# Fitting a minibinder to a DUF3261 protein

A surface of β-strands poses a chemical problem: a binder must cover its greasy patches closely while compensating any polar groups it strips of water. Here the target is a DUF3261 domain-containing protein from Oceanispirochaeta sp. M1, and the binder has 63 residues. All structures and binding effects are model predictions, so experiments might show something different.

Target sequence: MFSCTSVKKTDDEIKPVVYITDDIQLELPDLELLDENLEMQQIIDGRYKDKTYTMPAYLLLNRQEISIVVFTALGNTVYELYYSGGEVKSSGLSSVVISNPLYMIADLQFCYYPEDSLKEIMDDAGIRMEVQTLEGGWTRQFFADDDLIIEIKRVNNILEYTNYLRDYSYRIEEYPV

Starting binder: MDEIERKAEEFKKEAKKLGANVTESIHKRGNRITILFQSSNGSLLILTKKGEKTYELLIEKKQ

Predicted complex (target, then binder):
């Protein structure tokens, strides 16, 4: 019974969509599109405009769920995001560092979902996705019309995510378990 | 948990040598326990126990 009464954070308008541009709405990709089990510790160095943060995290990502726990530097709080069964759930204090949990889930999906699945999703939304292979990694670029709005570069265990449209970025050091 | 306690004590001792404060955060989900120690000088220690395996990530700031 205790687990049955755990948080279902659908009591308000938390919908499984994000605005990838101000005009384009994107449903969060289905978990069944994942083709790997990923589990890792992360050090996330985030930047939003002129402010920077370090957020240690633990990520679990597979066909059943996306779960990330983030340890915020402000107030030593623990923030958890969970996506499963078409529902996004969150717990902890999110207002200081992570303002919109849906966008963090989407950002993780753009980083870790298979390329071919993302291309199909982006094409359907009218977003052009370009990918390049690098030594030890790759880049993913997302364009609205001819404007580069999101760029992701992974080389070895460093993943760099930049949202040019909304002026934020993450540098993620990956430590697989 | 003796191993986790030992590593935590080592981290706290190093922080005290630098005059730094240490804070602690704990998260549990299923069979996974994650403990974060943060030093005011910027050092981090993350200990994750999952079943019988323990994973450690230590980031030390020298100045």
């Amino acid at each position: 019974m205790f687990s049955c009464t755990s948080v279902k954070k659908t009591d308000d308008e938390i919908k499984p969509v994000v605005y990838i541009t101000d005009d384009i709405q994107l449903e969060l990709p289905d978990l069944e599109l994942l083709d790997e089990n990923l589990e890792m510790q992360q050090i996330i160095d985030g930047r939003y405009k002129d402010k920077t943060y370090t957020m240690p995290a633990y990520l679990l990502l597979n066909r059943q769920e996306i779960s990330i726990v983030v340890f915020t530097a402000l107030g030593n709080t623990v923030y958890e995001l969970y996506y499963s069964g078409g529902e996004v759930k969150s717990s902890g204090l999110s207002s200081v560092v992570i303002s919109n949990p849906l966008y963090m889930i989407a950002d993780l999906q753009f980083c870790y979902y298979p390329e071919d699945s993302l291309k199909e999703i982006m094409d359907d939304a009218g977003i052009r996705m370009e990918v390049q292979t690098l030594e030890g990694g790759w880049t993913r670029q997302f364009f609205a019309d001819d404007d580069l709005i999101i760029e992701i570069k992974r080389v070895n265990n460093i993943l760099e995510y930049t949202n040019y449209l909304r002026d934020y970025s993450y540098r993620i050091e990956e430590y697989p378990v | 948990m003796d191993e986790i306690e030992r590593k935590a004590e080592e981290f706290k001792k190093e922080a005290k040598k630098l005059g730094a404060n240490v804070t602690e955060s704990i998260h549990k989900r299923g069979n996974r326990i994650t403990i974060l120690f943060q030093s005011s000088n910027g050092s981090l220690l993350i200990l994750t126990k999952k079943g019988e395996k323990t994973y450690e990530l230590l980031i030390e700031k020298k100045q």

Every mutation is in the binder. Each mutant is built on, and compared with, the best design so far, called the working design.

## L44Y

Problem: L44 lies in strand 3 of the starting binder, which has no reliable placement on the target. Does L44Y enhance predicted binding?

Solution: No, predicted binding is essentially unaltered. The placement stays uncertain, leaving no contacts to interpret, and L44 is retained.

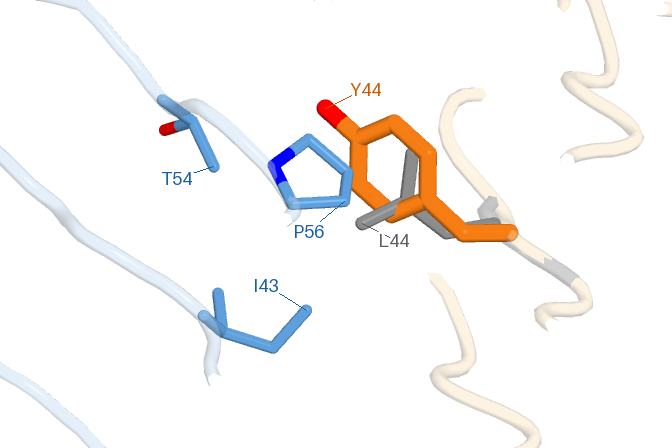
L44Y with target I43, T54 and P56, showing the old side chain in gray, the new in orange and target residues in blue. In every panel, a dashed line is a polar contact in that particular model; the text follows the consensus of the predictions, so the two can differ.

## L36F

Problem: L36, in strand 2, likewise has no dependable contacts. Is the L36F mutant predicted to be a weaker or stronger partner?

Solution: Far stronger, it appears, and it becomes the working design. The binder now docks with F36 against target P56, A57, V69, F71 and V78. A broad aromatic ring probably suits this hydrophobic patch.

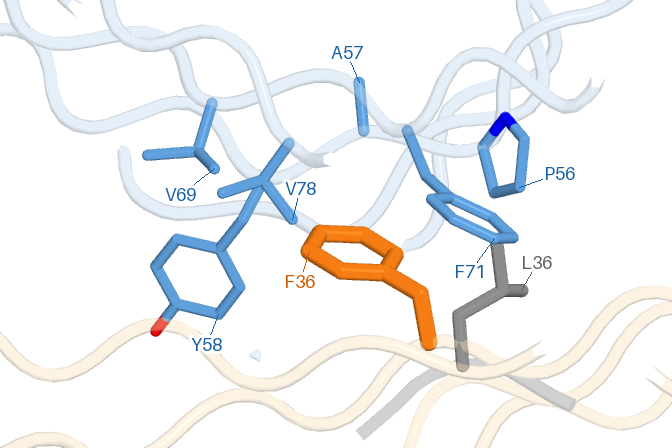
L36F with target P56, A57, Y58, V69, F71 and V78.

## S25I, G30R and L44W

Problem: S25, in strand 1, touches target F71 and T77. Loop residue G30 has no lasting contact, and L44 meets target I43 and P56. Do these mutations make the binder less effective in the model?

Solution: Yes, less effective, so they are dropped. I25 additionally reaches target N76 and V78, R30 finds no steady partner, and W44 keeps only P56. Binder T34 leaves target Y58. No single mutation can be blamed.

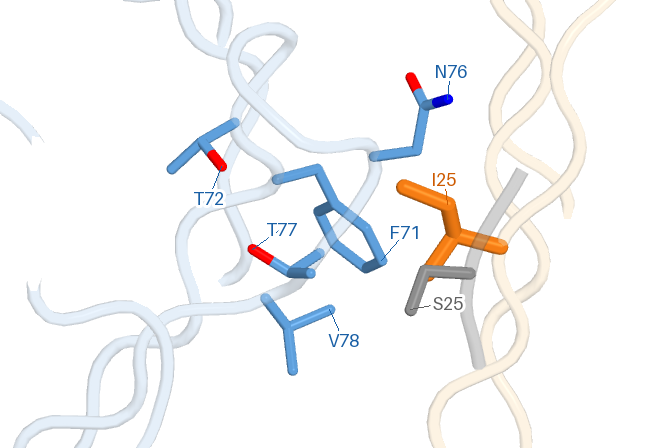
S25I with target F71, T72, N76, T77 and V78.

## T48V

Problem: T48, in strand 3, hydrogen-bonds to target Q41 and rests against Y58. Does T48V enhance predicted binding?

Solution: No, it reduces predicted binding, and T48 stays. Valine keeps the Y58 contact but lacks threonine's hydroxyl. The lost hydrogen bond is the likely cost, although neighboring contacts also shift.

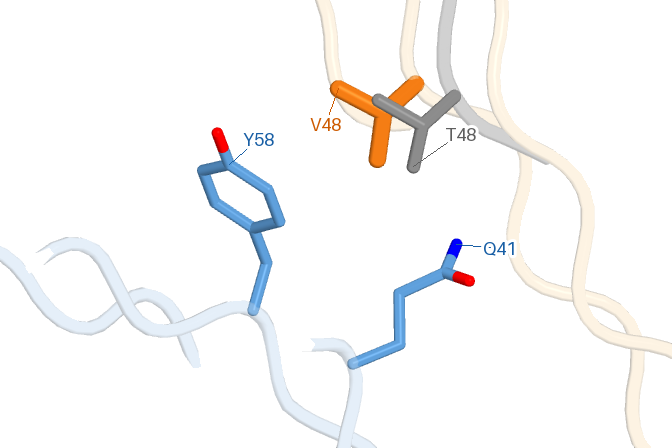
T48V with target Q41 and Y58.

## E24D, L44F and L57Y

Problem: E24 grazes target F71 and N76, L44 meets I43 and P56, and L57, in strand 4, lies against Q41, I43 and Y175. Is this mutant modelled as a weaker or stronger partner?

Solution: Weaker, it appears, and it is discarded. D24 remains peripheral, and F44 trades target P56 for T54. Y57 hydrogen-bonds to the target's P176 backbone but leaves Q41 and I43. Binder R29 also loses its salt bridge to target E80. These losses may outweigh the gains.

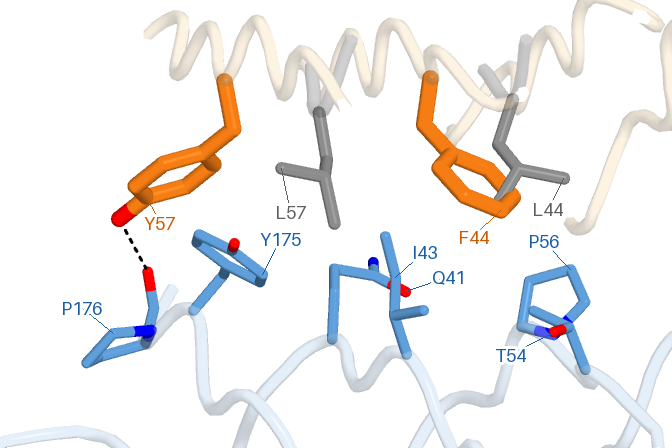
L57Y and L44F with target Q41, I43, T54, P56, Y175 and P176.

## F36L, I46L and E56A

Problem: F36 covers the hydrophobic patch, I46 in strand 3 touches target Q41 and P56, and E56 in strand 4 only brushes Q41. Do these mutations render the binder less effective?

Solution: No; it is predicted to be about equally effective, and the working design stands. L36 keeps only target P56 and F71, while A56 still brushes Q41. L46 reaches target F71, and both L46 and binder Y55 gain backbone hydrogen bonds to target Q41, perhaps offsetting the missing ring.

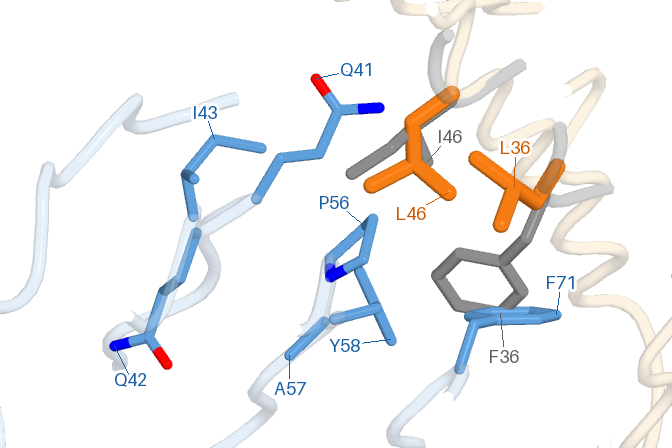
I46L and F36L with target Q41, P56, A57, Y58 and F71.

## T34Y, I46F and K50Y

Problem: T34, in strand 2, touches target Y58, and I46 meets Q41 and P56. K50, in strand 3, forms a salt bridge with target E39. Does this mutant enhance predicted binding?

Solution: No, it greatly reduces predicted binding and is rejected. The model can no longer place the binder reliably. Crowding by the rings or loss of the positive charge could be responsible.

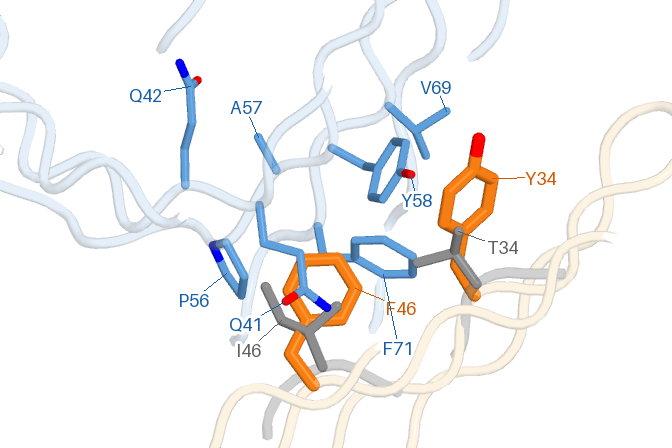
I46F and T34Y with target Q41, P56, Y58, V69 and F71.

## R32H, T34I and K50G

Problem: R32 and T34, both in strand 2, lean on target Y58, while K50 pairs with E39. Is this mutant a weaker or stronger partner in the model?

Solution: Much weaker, it appears, so none of it is kept. The docking becomes uncertain. Removing lysine is again a suspect, since glycine cannot pair with a carboxylate, but the other mutations may contribute.

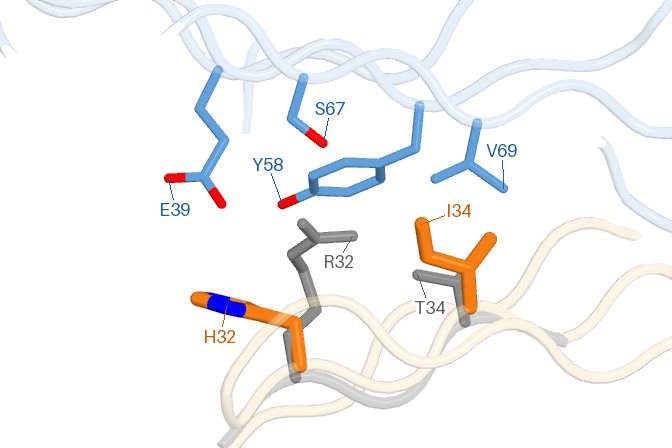
R32H and T34I, laid onto the earlier design's pose, with target E39, Y58, S67 and V69.

## E56A

Problem: E56 makes only glancing contact with target Q41. Does E56A alone render the binder less effective?

Solution: Yes, it is predicted to be less effective, and E56 stays. A56 still skims target Q41. Binder T34 leaves target Y58, and binder S25 gains a hydrogen bond to the target's N76 backbone. The contacts offer no clear explanation.

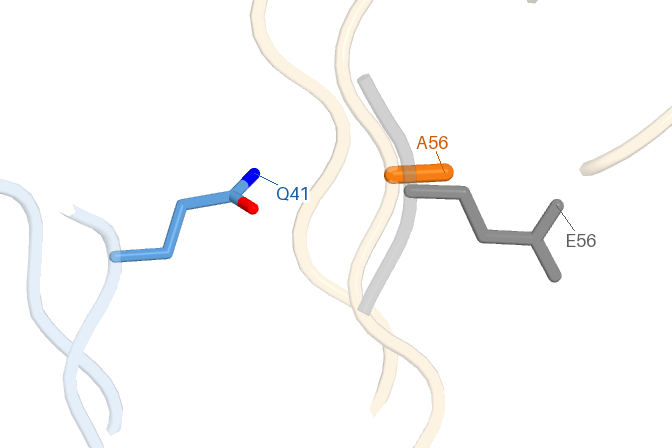
E56A with target Q41.

## T34I, I46L and E56A

Problem: T34 touches target Y58, I46 meets Q41 and P56, and E56 brushes Q41. Does this combination enhance predicted binding?

Solution: Yes, it enhances predicted binding and becomes the working design. I34 keeps target Y58, L46 adds A57, and A56 remains marginal. The backbone hydrogen bonds from L46 and Y55 to target Q41 reappear, and binder K50 reaches target V177. Leucine, which branches farther from the backbone than isoleucine, may let the chains approach more closely, though its effect is not isolated.

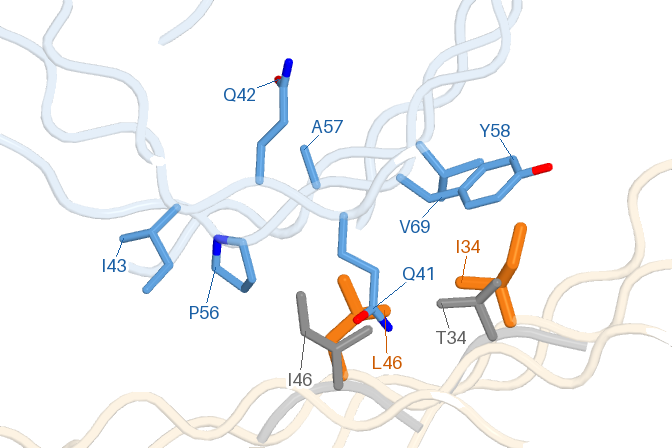
I46L and T34I with target Q41, P56, A57, Y58 and V69.

## I59A

Problem: I59, in strand 4, sits against target I43 and P56. Is the I59A mutant predicted to be a weaker or stronger partner?

Solution: Far weaker, it appears, so I59 remains. Alanine loses target P56 and scarcely reaches I43. Its methyl group is probably too small to cover this apolar surface.

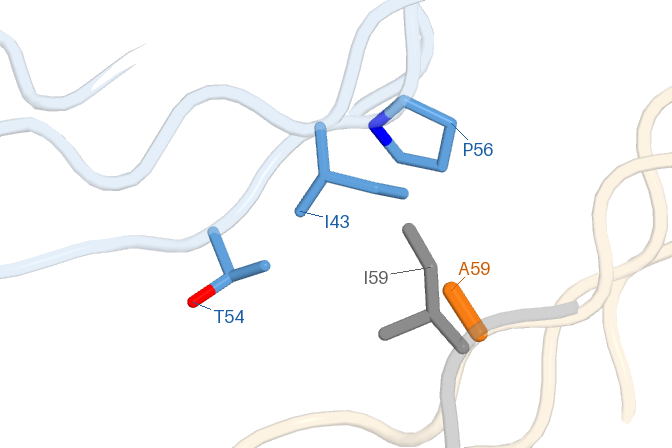
I59A with target I43, T54 and P56.

## I34V, L46I and K50E

Problem: I34 touches target Y58. L46 hydrogen-bonds to Q41 through the backbone and contacts P56 and A57, while K50 engages E39 and V177. Do these mutations render the binder less effective?

Solution: Yes, far less effective in the model, and they are dropped. No trustworthy binding arrangement remains. Glutamate could repel target E39, although the mutations at 34 and 46 cannot be cleared.

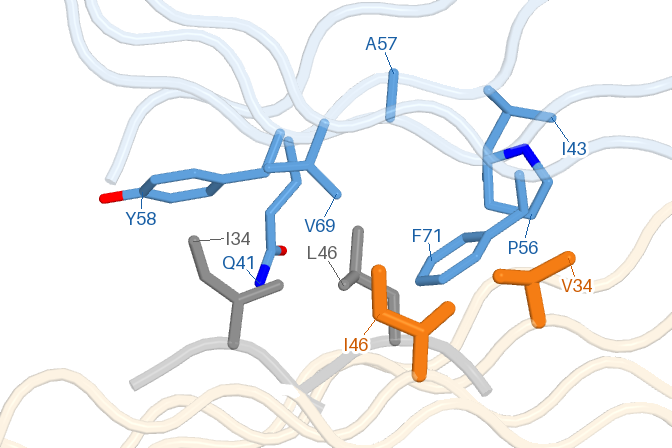
L46I and I34V with target Q41, P56, A57, Y58 and F71.

## F36M, L46H and I59F

Problem: F36 touches target P56, V69, V70, F71 and V78. L46 adjoins Q41, P56 and A57, and I59 covers I43 and P56. Does this mutant enhance predicted binding?

Solution: No, predicted binding falls sharply, and the working design is unchanged. The binder loses its defined position. Reshaping these hydrophobic contacts together, one with a polar histidine, may spoil the fit.

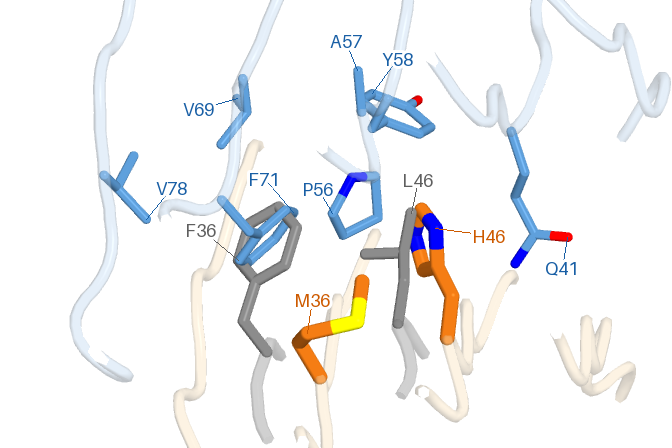
L46H and F36M with target Q41, P56, V69, F71 and V78.

## Q38R

Problem: Q38, in strand 2, touches target F71 and hydrogen-bonds to N76. Is the Q38R mutant a weaker or stronger partner?

Solution: Apparently neither, by prediction, so Q38 stays. Arginine touches both target residues without the hydrogen bond, suggesting that this bond contributes little.

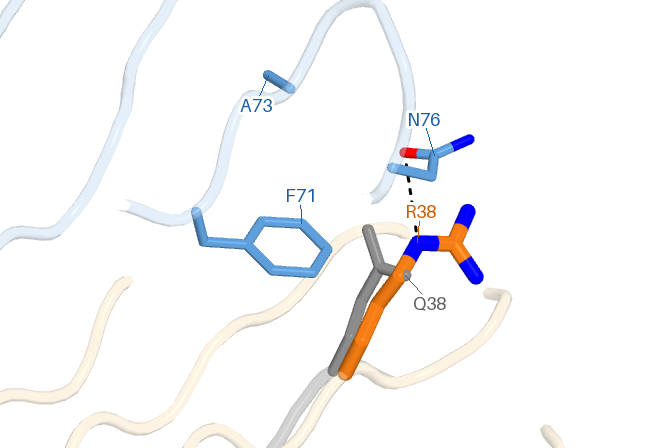
Q38R with target F71, A73 and N76.

## Q38A, L44W and E52D

Problem: Q38 meets target F71 and N76, L44 now touches P56 and F71, and loop residue E52 has no regular partner. Do these mutations render the binder less effective?

Solution: No, it is predicted to be more effective, and this becomes the working design. W44 spans target T54, P56 and A73, while A38 and D52 make no lasting contact. Binder L46 leaves target P56 and A57. Alanine may make room for tryptophan, which earlier accompanied a loss with Q38 present, but the mutations are not tested separately.

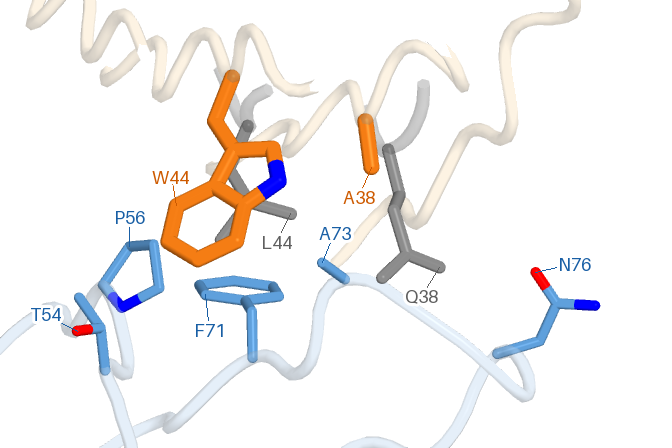
L44W and Q38A with target T54, P56, F71, A73 and N76.

## F36Y

Problem: F36 now rests on target P56 and F71. Does F36Y enhance predicted binding?

Solution: No, it reduces predicted binding, and F36 stays. Y36 keeps both contacts and adds target G75, while binder S25 leaves target F71. The hydroxyl may pay for entering an apolar patch without gaining a hydrogen bond.

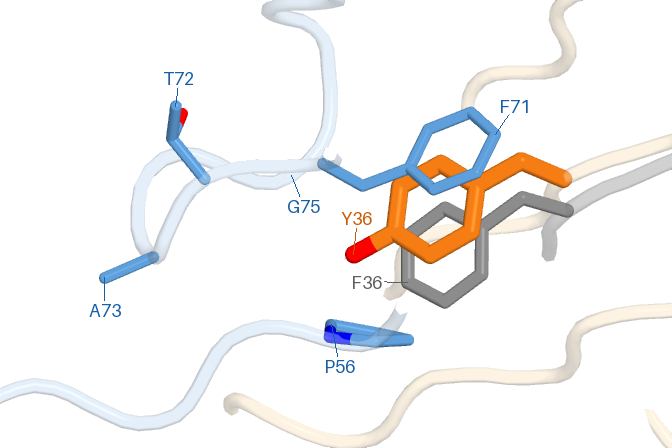
F36Y with target P56, F71, T72, A73 and G75.

## What the target wants from a binder

The best design carries T34I, L36F, Q38A, L44W, I46L, E52D and E56A. It has a confidently modelled interface and is predicted to bind far better than the start.

Final binder: MDEIERKAEEFKKEAKKLGANVTESIHKRGNRIIIFFASSNGSWLLLTKKGDKTYALLIEKKQ

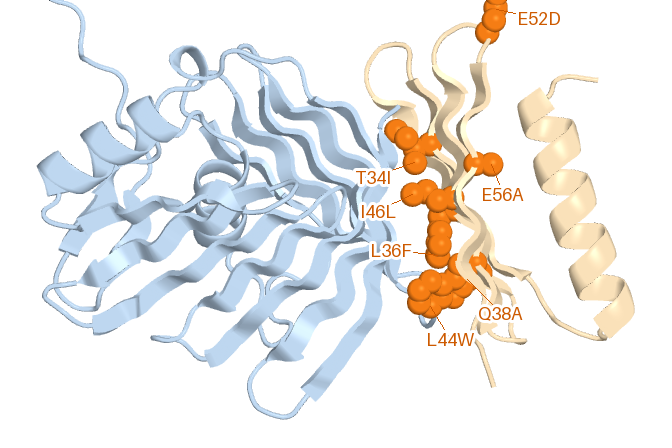
The final complex, with the target pale blue, the binder pale orange and side chains that differ from the start as orange spheres.

The predictions favor hydrophobic coverage of target I43, P56 and F71. The clearest evidence supports phenylalanine at binder position 36 and a substantial aliphatic side chain at 59. Binder I34, W44 and L46 are favored only within combinations, and L57 extends the coverage to target Y175.

Around this core, the predictions favor matched polar groups. Target Q41 takes a hydrogen bond from binder T48 and backbone bonds from L46 and Y55. Target E39 pairs with binder R32 and K50, and target E80 with binder H27 and R29.

They argue against adding a hydroxyl at binder position 36, removing one at 48, or shrinking 59 to alanine. Replacing binder K50 also looks risky: every such mutant is predicted to bind far worse, although each carries other mutations.